Biochemist: The target is an ABM domain-containing protein from Alphaproteobacteria: MIIITGKAVIEEKDREAFHPVALRQVTLSRTEPGCLTYGCYEDALERGTFLFYEEWKDQAAVDFHFQQTYCHEFMEAAGRLSSTKPVVTIRQVTGTETLG

The starting minibinder is: MKPKYLKFPLSENIEIMSAPIEEGYSVIISEKLSENEFRISANLVLSKEEVKELEEADLTEEEFKEVVRKKAREVLAEQ

Folding the sequences together gives this model.
Amino acid sequence: MIIITGKAVIEEKDREAFHPVALRQVTLSRTEPGCLTYGCYEDALERGTFLFYEEWKDQAAVDFHFQQTYCHEFMEAAGRLSSTKPVVTIRQVTGTETLG
Amino acid sequence: MKPKYLKFPLSENIEIMSAPIEEGYSVIISEKLSENEFRISANLVLSKEEVKELEEADLTEEEFKEVVRKKAREVLAEQ
């Protein structure tokens, strides 16, 4: 399992343009067979700071995702709309414990 | 060659990920910050007209990558 996070900072003037971009990415990503989880979340204290949290089955699933046309359209739009350059992390999961 | 999804280095810590999109051809430039962390440093879109010109030039894949690298370096130099 692979965890991907992406972070973007969207100024007030760009929120209206960003919303449909994020909605399309989340909606389409969730249809991919290798997508286990995909969500977009705004920081509770820092308005305009958005986190994309993703879980993928394996590396093949991640590679397939990054080949999708809509994913490239998203990365272009998010890069243009974010006031900071987006930062992406990619982590391999070696173990999982569930508490509660 | 026909433009397709490609993932290739620009330099030691800078990678290009590029693919066809509705508007033409997307080029995403990312910089490795650490083992697991990347910054999307820049992006550009080649227009449909530019894509058609490149297809007609009948480039090898390596020649096409070098065209993309040149454009990527130009974008980074403007920042």

Structural biologist: Every structure and outcome here is computed; none is measured.

Biochemist: What would you anticipate from mutating the binder's serine 18 to aspartate, glutamate 37 to serine and arginine 39 to methionine?

Structural biologist: A large predicted decline, with no reliable binding arrangement. Originally, Ser18 grazes the target's His72, while strand residues Glu37 and Arg39 rest against its Val87, Thr89 and Lys85. No single mutation can be blamed.

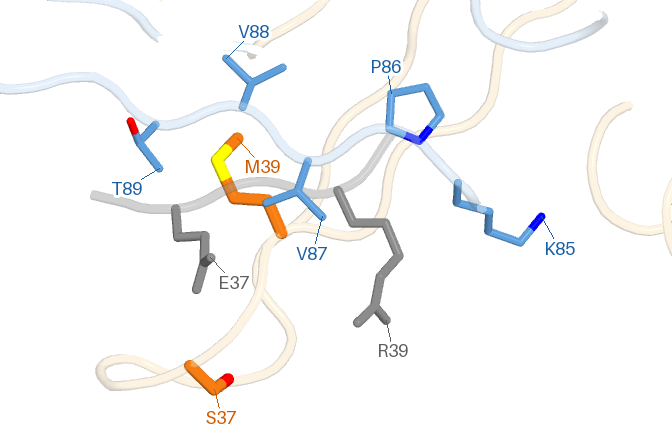
Glutamate 37 to serine and arginine 39 to methionine, overlaid on the earlier pose near target Lys85, Val87 and Thr89, with old side chains gray, new ones orange and target residues blue. In every panel, a dashed line is a polar contact in that particular model; some don't hold up in repeat predictions, and the text doesn't count them.

Biochemist: Should leucine 33 to tyrosine bind worse than the working design, still our starting sequence?

Structural biologist: Yes, far worse in the prediction. Neither strand residue holds a target contact, and binder Arg39 even gains one with target Val87, so the contacts don't explain it.

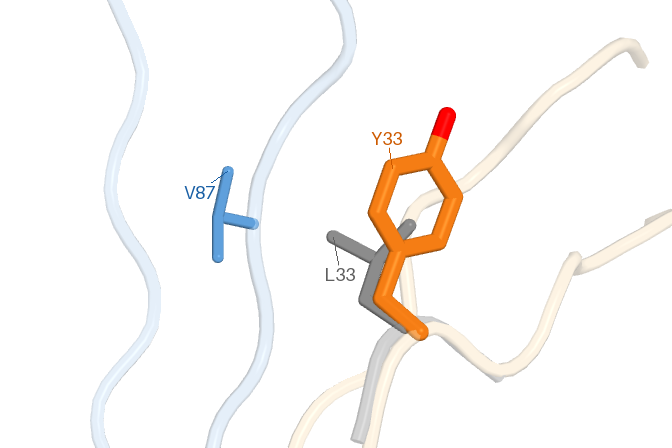
Leucine 33 to tyrosine, with target Val87.

Biochemist: Does combining isoleucine 14 to leucine, arginine 39 to glutamine and isoleucine 40 to methionine retain, exceed or fall short of the working design's binding?

Structural biologist: It exceeds it, as modelled, and becomes the working design. Position 14 makes no lasting contact. Gln39 still lies against target Lys85, perhaps easing repulsion between positive charges. Flexible Met40 keeps the backbone hydrogen bond to target Pro86 and trades Val88 for Met75 on the target's helix. Either could help.

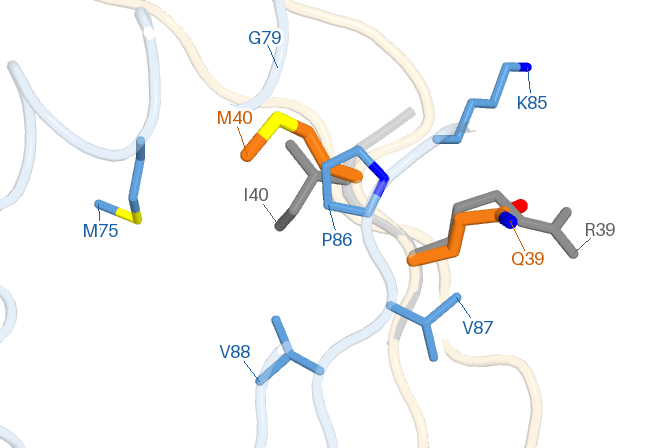
Isoleucine 40 to methionine and arginine 39 to glutamine, with target Met75, Lys85, Pro86 and Val88.

Biochemist: Is binding diminished by asparagine 36 to aspartate, methionine 40 to isoleucine and serine 41 to leucine?

Structural biologist: Yes, sharply, by prediction. Asp36 preserves the loop's contacts with target Ile90 and Arg91. But Ile40 loses target Met75, and Leu41 loses the backbone hydrogen bond to Lys85, possibly through its bulk. Binder Phe38 also leaves target Ile90.

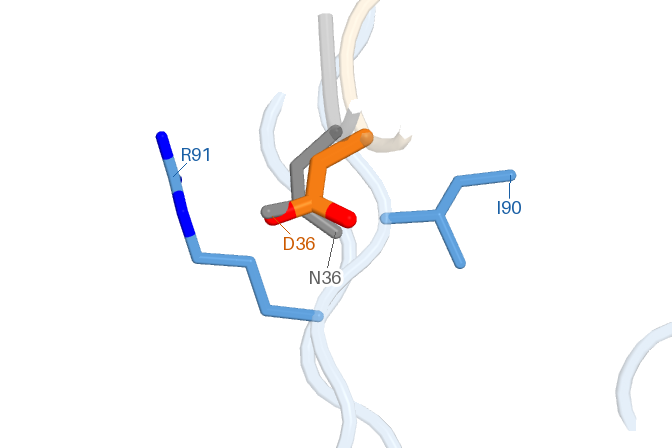
Asparagine 36 to aspartate, with target Ile90 and Arg91.

Biochemist: Would isoleucine 28 to valine, asparagine 43 to tyrosine and glutamine 79 to glutamate strengthen binding?

Structural biologist: No, it is expected to weaken greatly. Val28 still meets target Met75, Tyr43 leans on Glu76, which asparagine only brushed, and binder position 79 stays marginal beside Lys85. Binder Met17 loses target His72, but the cause is unclear.

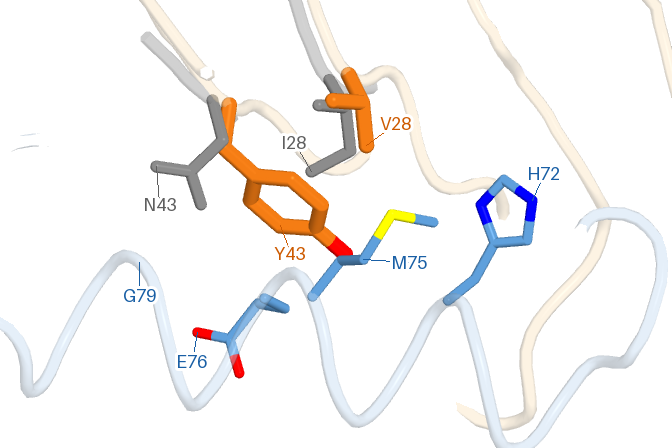
Asparagine 43 to tyrosine and isoleucine 28 to valine, with target Met75 and Glu76.

Biochemist: What do you expect from phenylalanine 38 to leucine, methionine 40 to leucine and serine 41 to alanine?

Structural biologist: A predicted decline. The strand's backbone hydrogen bonds survive, but Leu38 no longer reaches target Ile90, nor Leu40 Met75. Hydrophobic character without reach may be insufficient.

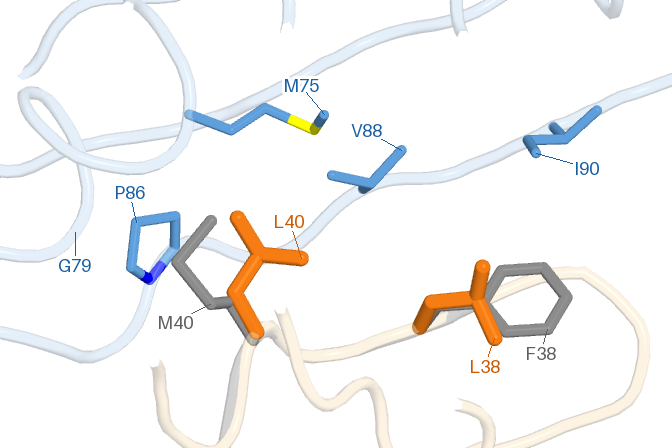
Methionine 40 to leucine and phenylalanine 38 to leucine, with target Met75 and Ile90.

Biochemist: Should leucine 44 to phenylalanine bind worse?

Structural biologist: No, it should bind better by the calculations, and joins the working design. Neither strand residue steadily touches the target, though binder Gln39 gains target Val87. Any benefit is probably indirect, perhaps through the binder's own packing.

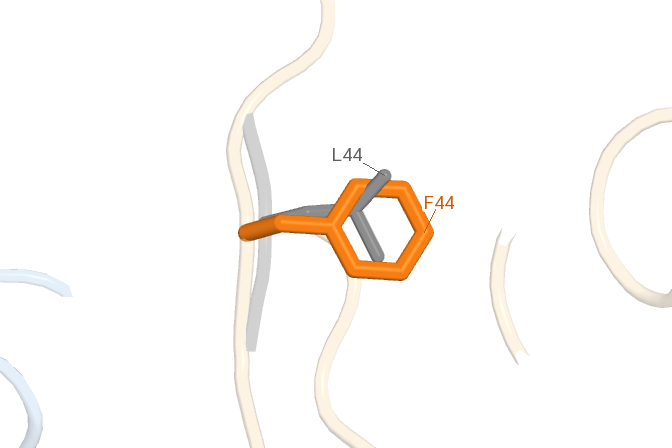
Leucine 44 to phenylalanine, with no target residue near enough to draw.

Biochemist: How does glutamine 39 to phenylalanine compare with that design?

Structural biologist: It falls far short in predicted binding. Both residues lie against target Lys85 and Val87, so the contacts offer no explanation. A rigid ring may suit this spot poorly.

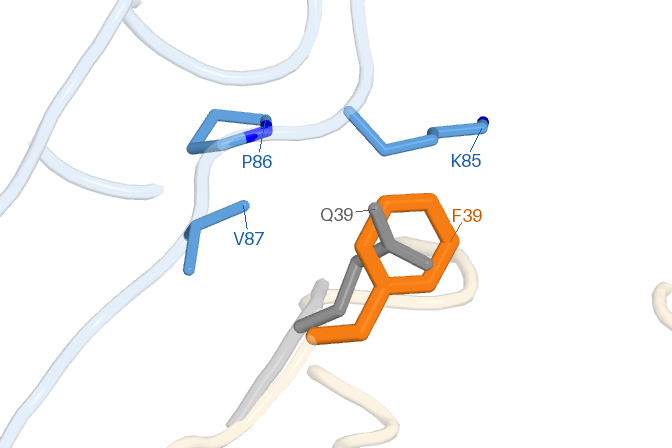
Glutamine 39 to phenylalanine, with target Lys85 and Val87.

Biochemist: Does glutamine 79 to aspartate diminish binding?

Structural biologist: Yes, in the model. The binder's terminal glutamine just brushes target Lys85; the shorter aspartate makes no lasting contact, despite its complementary charge.

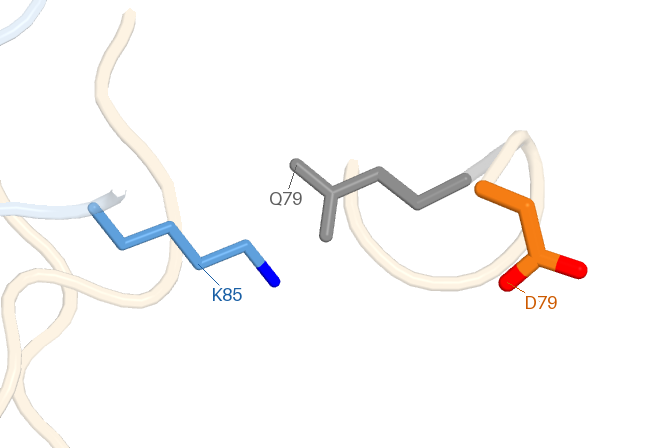
Glutamine 79 to aspartate, with target Lys85.

Biochemist: Would binding get stronger with phenylalanine 38 to tyrosine?

Structural biologist: No, predicted binding stays about the same, and Phe38 remains. Both rings cover target Ile90, with the backbone paired to Val88, so the hydroxyl appears merely tolerated.

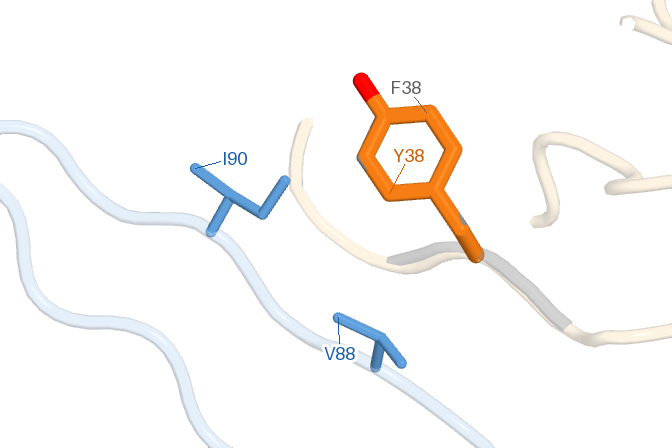
Phenylalanine 38 to tyrosine, with target Val88 and Ile90.

Biochemist: What outcome would you anticipate for tyrosine 5 to leucine, isoleucine 28 to leucine and asparagine 36 to aspartate?

Structural biologist: A decline in computed binding. Asp36 gains a salt bridge with target Arg91, but Leu28 nearly lets go of Met75, and both loop residue Leu5 and binder Met17 lose target Phe66. The lost packing may outweigh the charge pair.

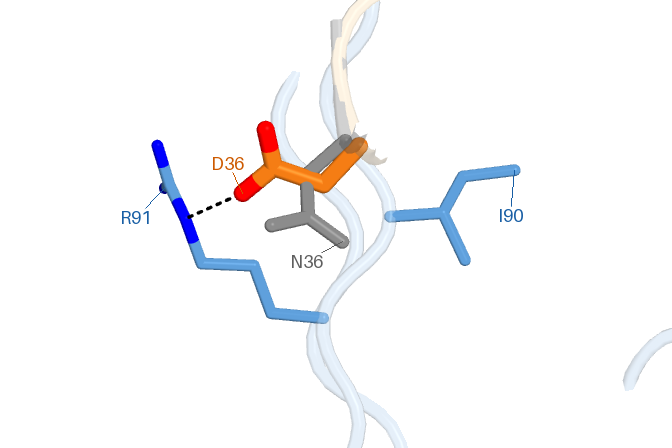
Asparagine 36 to aspartate, with target Ile90 and Arg91.

Biochemist: Should we expect worse binding from asparagine 36 to phenylalanine, methionine 40 to tryptophan and valine 45 to asparagine?

Structural biologist: Yes, it is predicted to trail the working design. Phe36 keeps the same partners, Trp40 adds target Val88, and Asn45 adds a hydrogen bond to Glu76, although binder Gln39 loses target Val87. Extra contacts guarantee nothing, and these don't explain the drop.

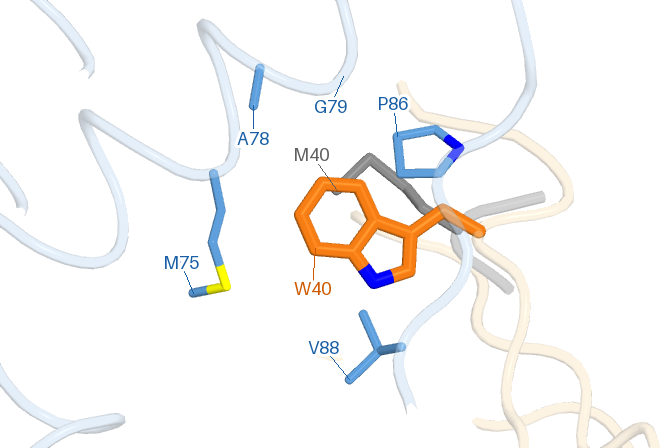
Methionine 40 to tryptophan, with target Met75, Pro86 and Val88.

Biochemist: Where does binding stand with serine 18 to tyrosine, glutamate 22 to histidine and methionine 40 to valine?

Structural biologist: Far short of the working design, as modelled. His22 keeps the backbone hydrogen bond to target Glu73 and removes a like-charge pairing. However, Tyr18 loses serine's faint touch on target His72, short Val40 misses Met75 and Gly79, and binder Met17 leaves target Phe66 and His72. Again, lost packing may dominate.

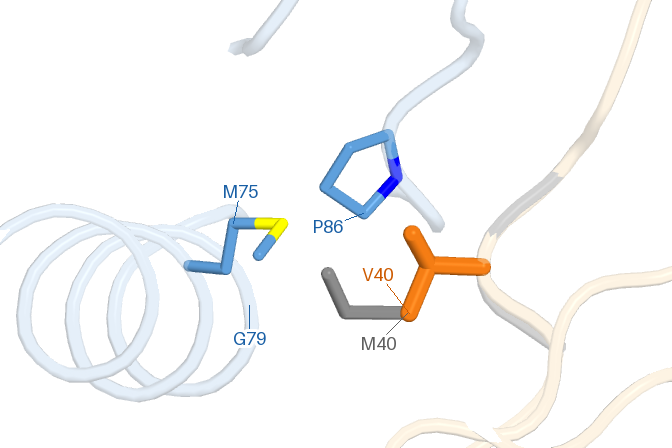
Methionine 40 to valine, with target Met75, Gly79 and Pro86.

Biochemist: Is binding diminished with isoleucine 21 to alanine, phenylalanine 38 to asparagine and asparagine 43 to lysine?

Structural biologist: Yes, severely; the prediction yields no trustworthy complex. Ile21 had rested on target His72 and Glu73, Phe38 on Ile90, and Asn43 on Gly79. Removing two hydrophobic side chains is a plausible cause.

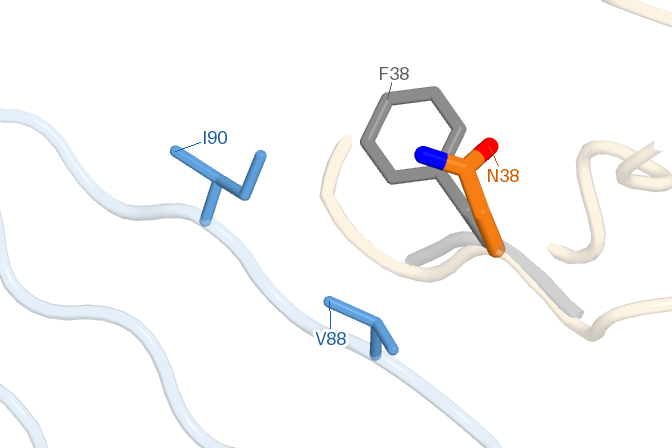
Phenylalanine 38 to asparagine, with target Val88 and Ile90.

Biochemist: Would tyrosine 5 to arginine strengthen binding?

Structural biologist: No, predicted binding weakens greatly. Tyrosine spans target Phe66, Gln67 and His72, whereas arginine keeps only Gln67. Binder Met17 also loses Phe66 and His72, and binder Glu22 its hydrogen bond to target Glu73. The ring seems to anchor this aromatic patch.

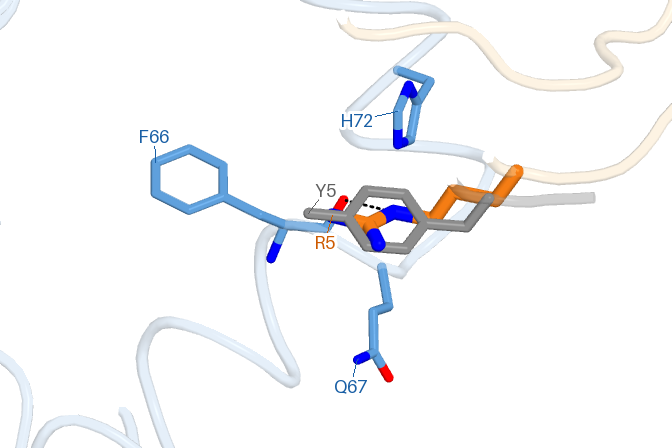
Tyrosine 5 to arginine, with target Phe66, Gln67 and His72.

Biochemist: What would follow from methionine 17 to phenylalanine, glutamine 39 to alanine and asparagine 43 to alanine?

Structural biologist: A steep predicted decline. Phe17 loses target Phe66 and only skims His72, Ala39 gives up Lys85, and Ala43 leaves Gly79. Binder Ser41 also loses its hydrogen bond to target Lys85, suggesting that the strand loosens.

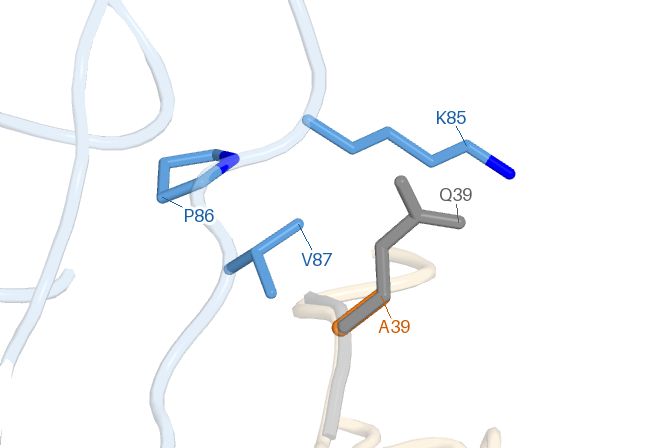
Glutamine 39 to alanine, with target Lys85, Pro86 and Val87.

Biochemist: Should glutamate 23 to lysine, asparagine 36 to glycine and serine 41 to alanine bind worse?

Structural biologist: No, the combination is predicted to bind better and is carried forward. In a loop, Glu23 sat near the target's similarly charged Glu73; Lys23 instead forms a salt bridge with target Glu76, despite nearby Arg80. Gly36 sheds target Arg91, but it and Ala41 keep their backbone bonds to Ile90 and Lys85. The charge reversal plausibly helps, though it is never tested alone.

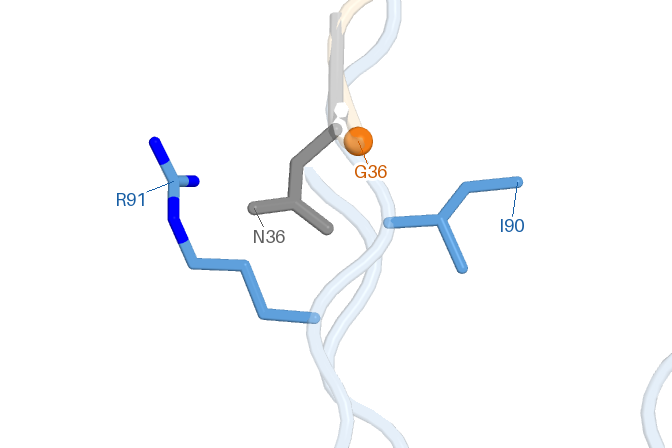
Asparagine 36 to glycine, with target Ile90 and Arg91.

Biochemist: Which design is best overall?

Structural biologist: That one, predicted to bind far better than the start. It carries Leu14, Lys23, Gly36, Gln39, Met40, Ala41 and Phe44: MKPKYLKFPLSENLEIMSAPIEKGYSVIISEKLSEGEFQMAANFVLSKEEVKELEEADLTEEEFKEVVRKKAREVLAEQ

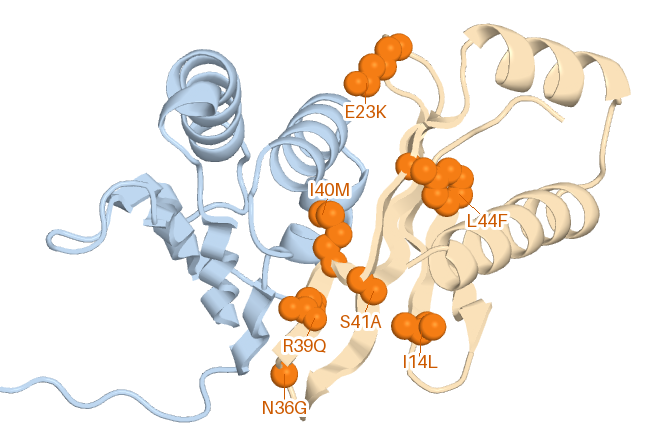
The final complex, with the target pale blue, the binder pale orange and changed side chains as orange spheres.

Biochemist: So what does this target want from a binder?

Structural biologist: The predictions favor a strand whose positions 36, 38, 40 and 41 make backbone hydrogen bonds to target Ile90, Val88, Pro86 and Lys85. Along it, they favor an aromatic ring at 38, glutamine at 39, flexible methionine at 40 and small residues at 36 and 41, with indirect help from Phe44.

Against the target's helices, they favor binder Tyr5 and Met17 over target Phe66 and His72, binder Ile21 and Ile28 against target His72 and Met75 respectively, and binder Lys23 near target Glu76. Many of these preferences come from combined mutations and remain tentative. The clearest things to avoid in the binder are arginine at 5, tyrosine at 33, phenylalanine at 39 and aspartate at 79, along with, more tentatively, trading hydrophobic packing for a charge pair.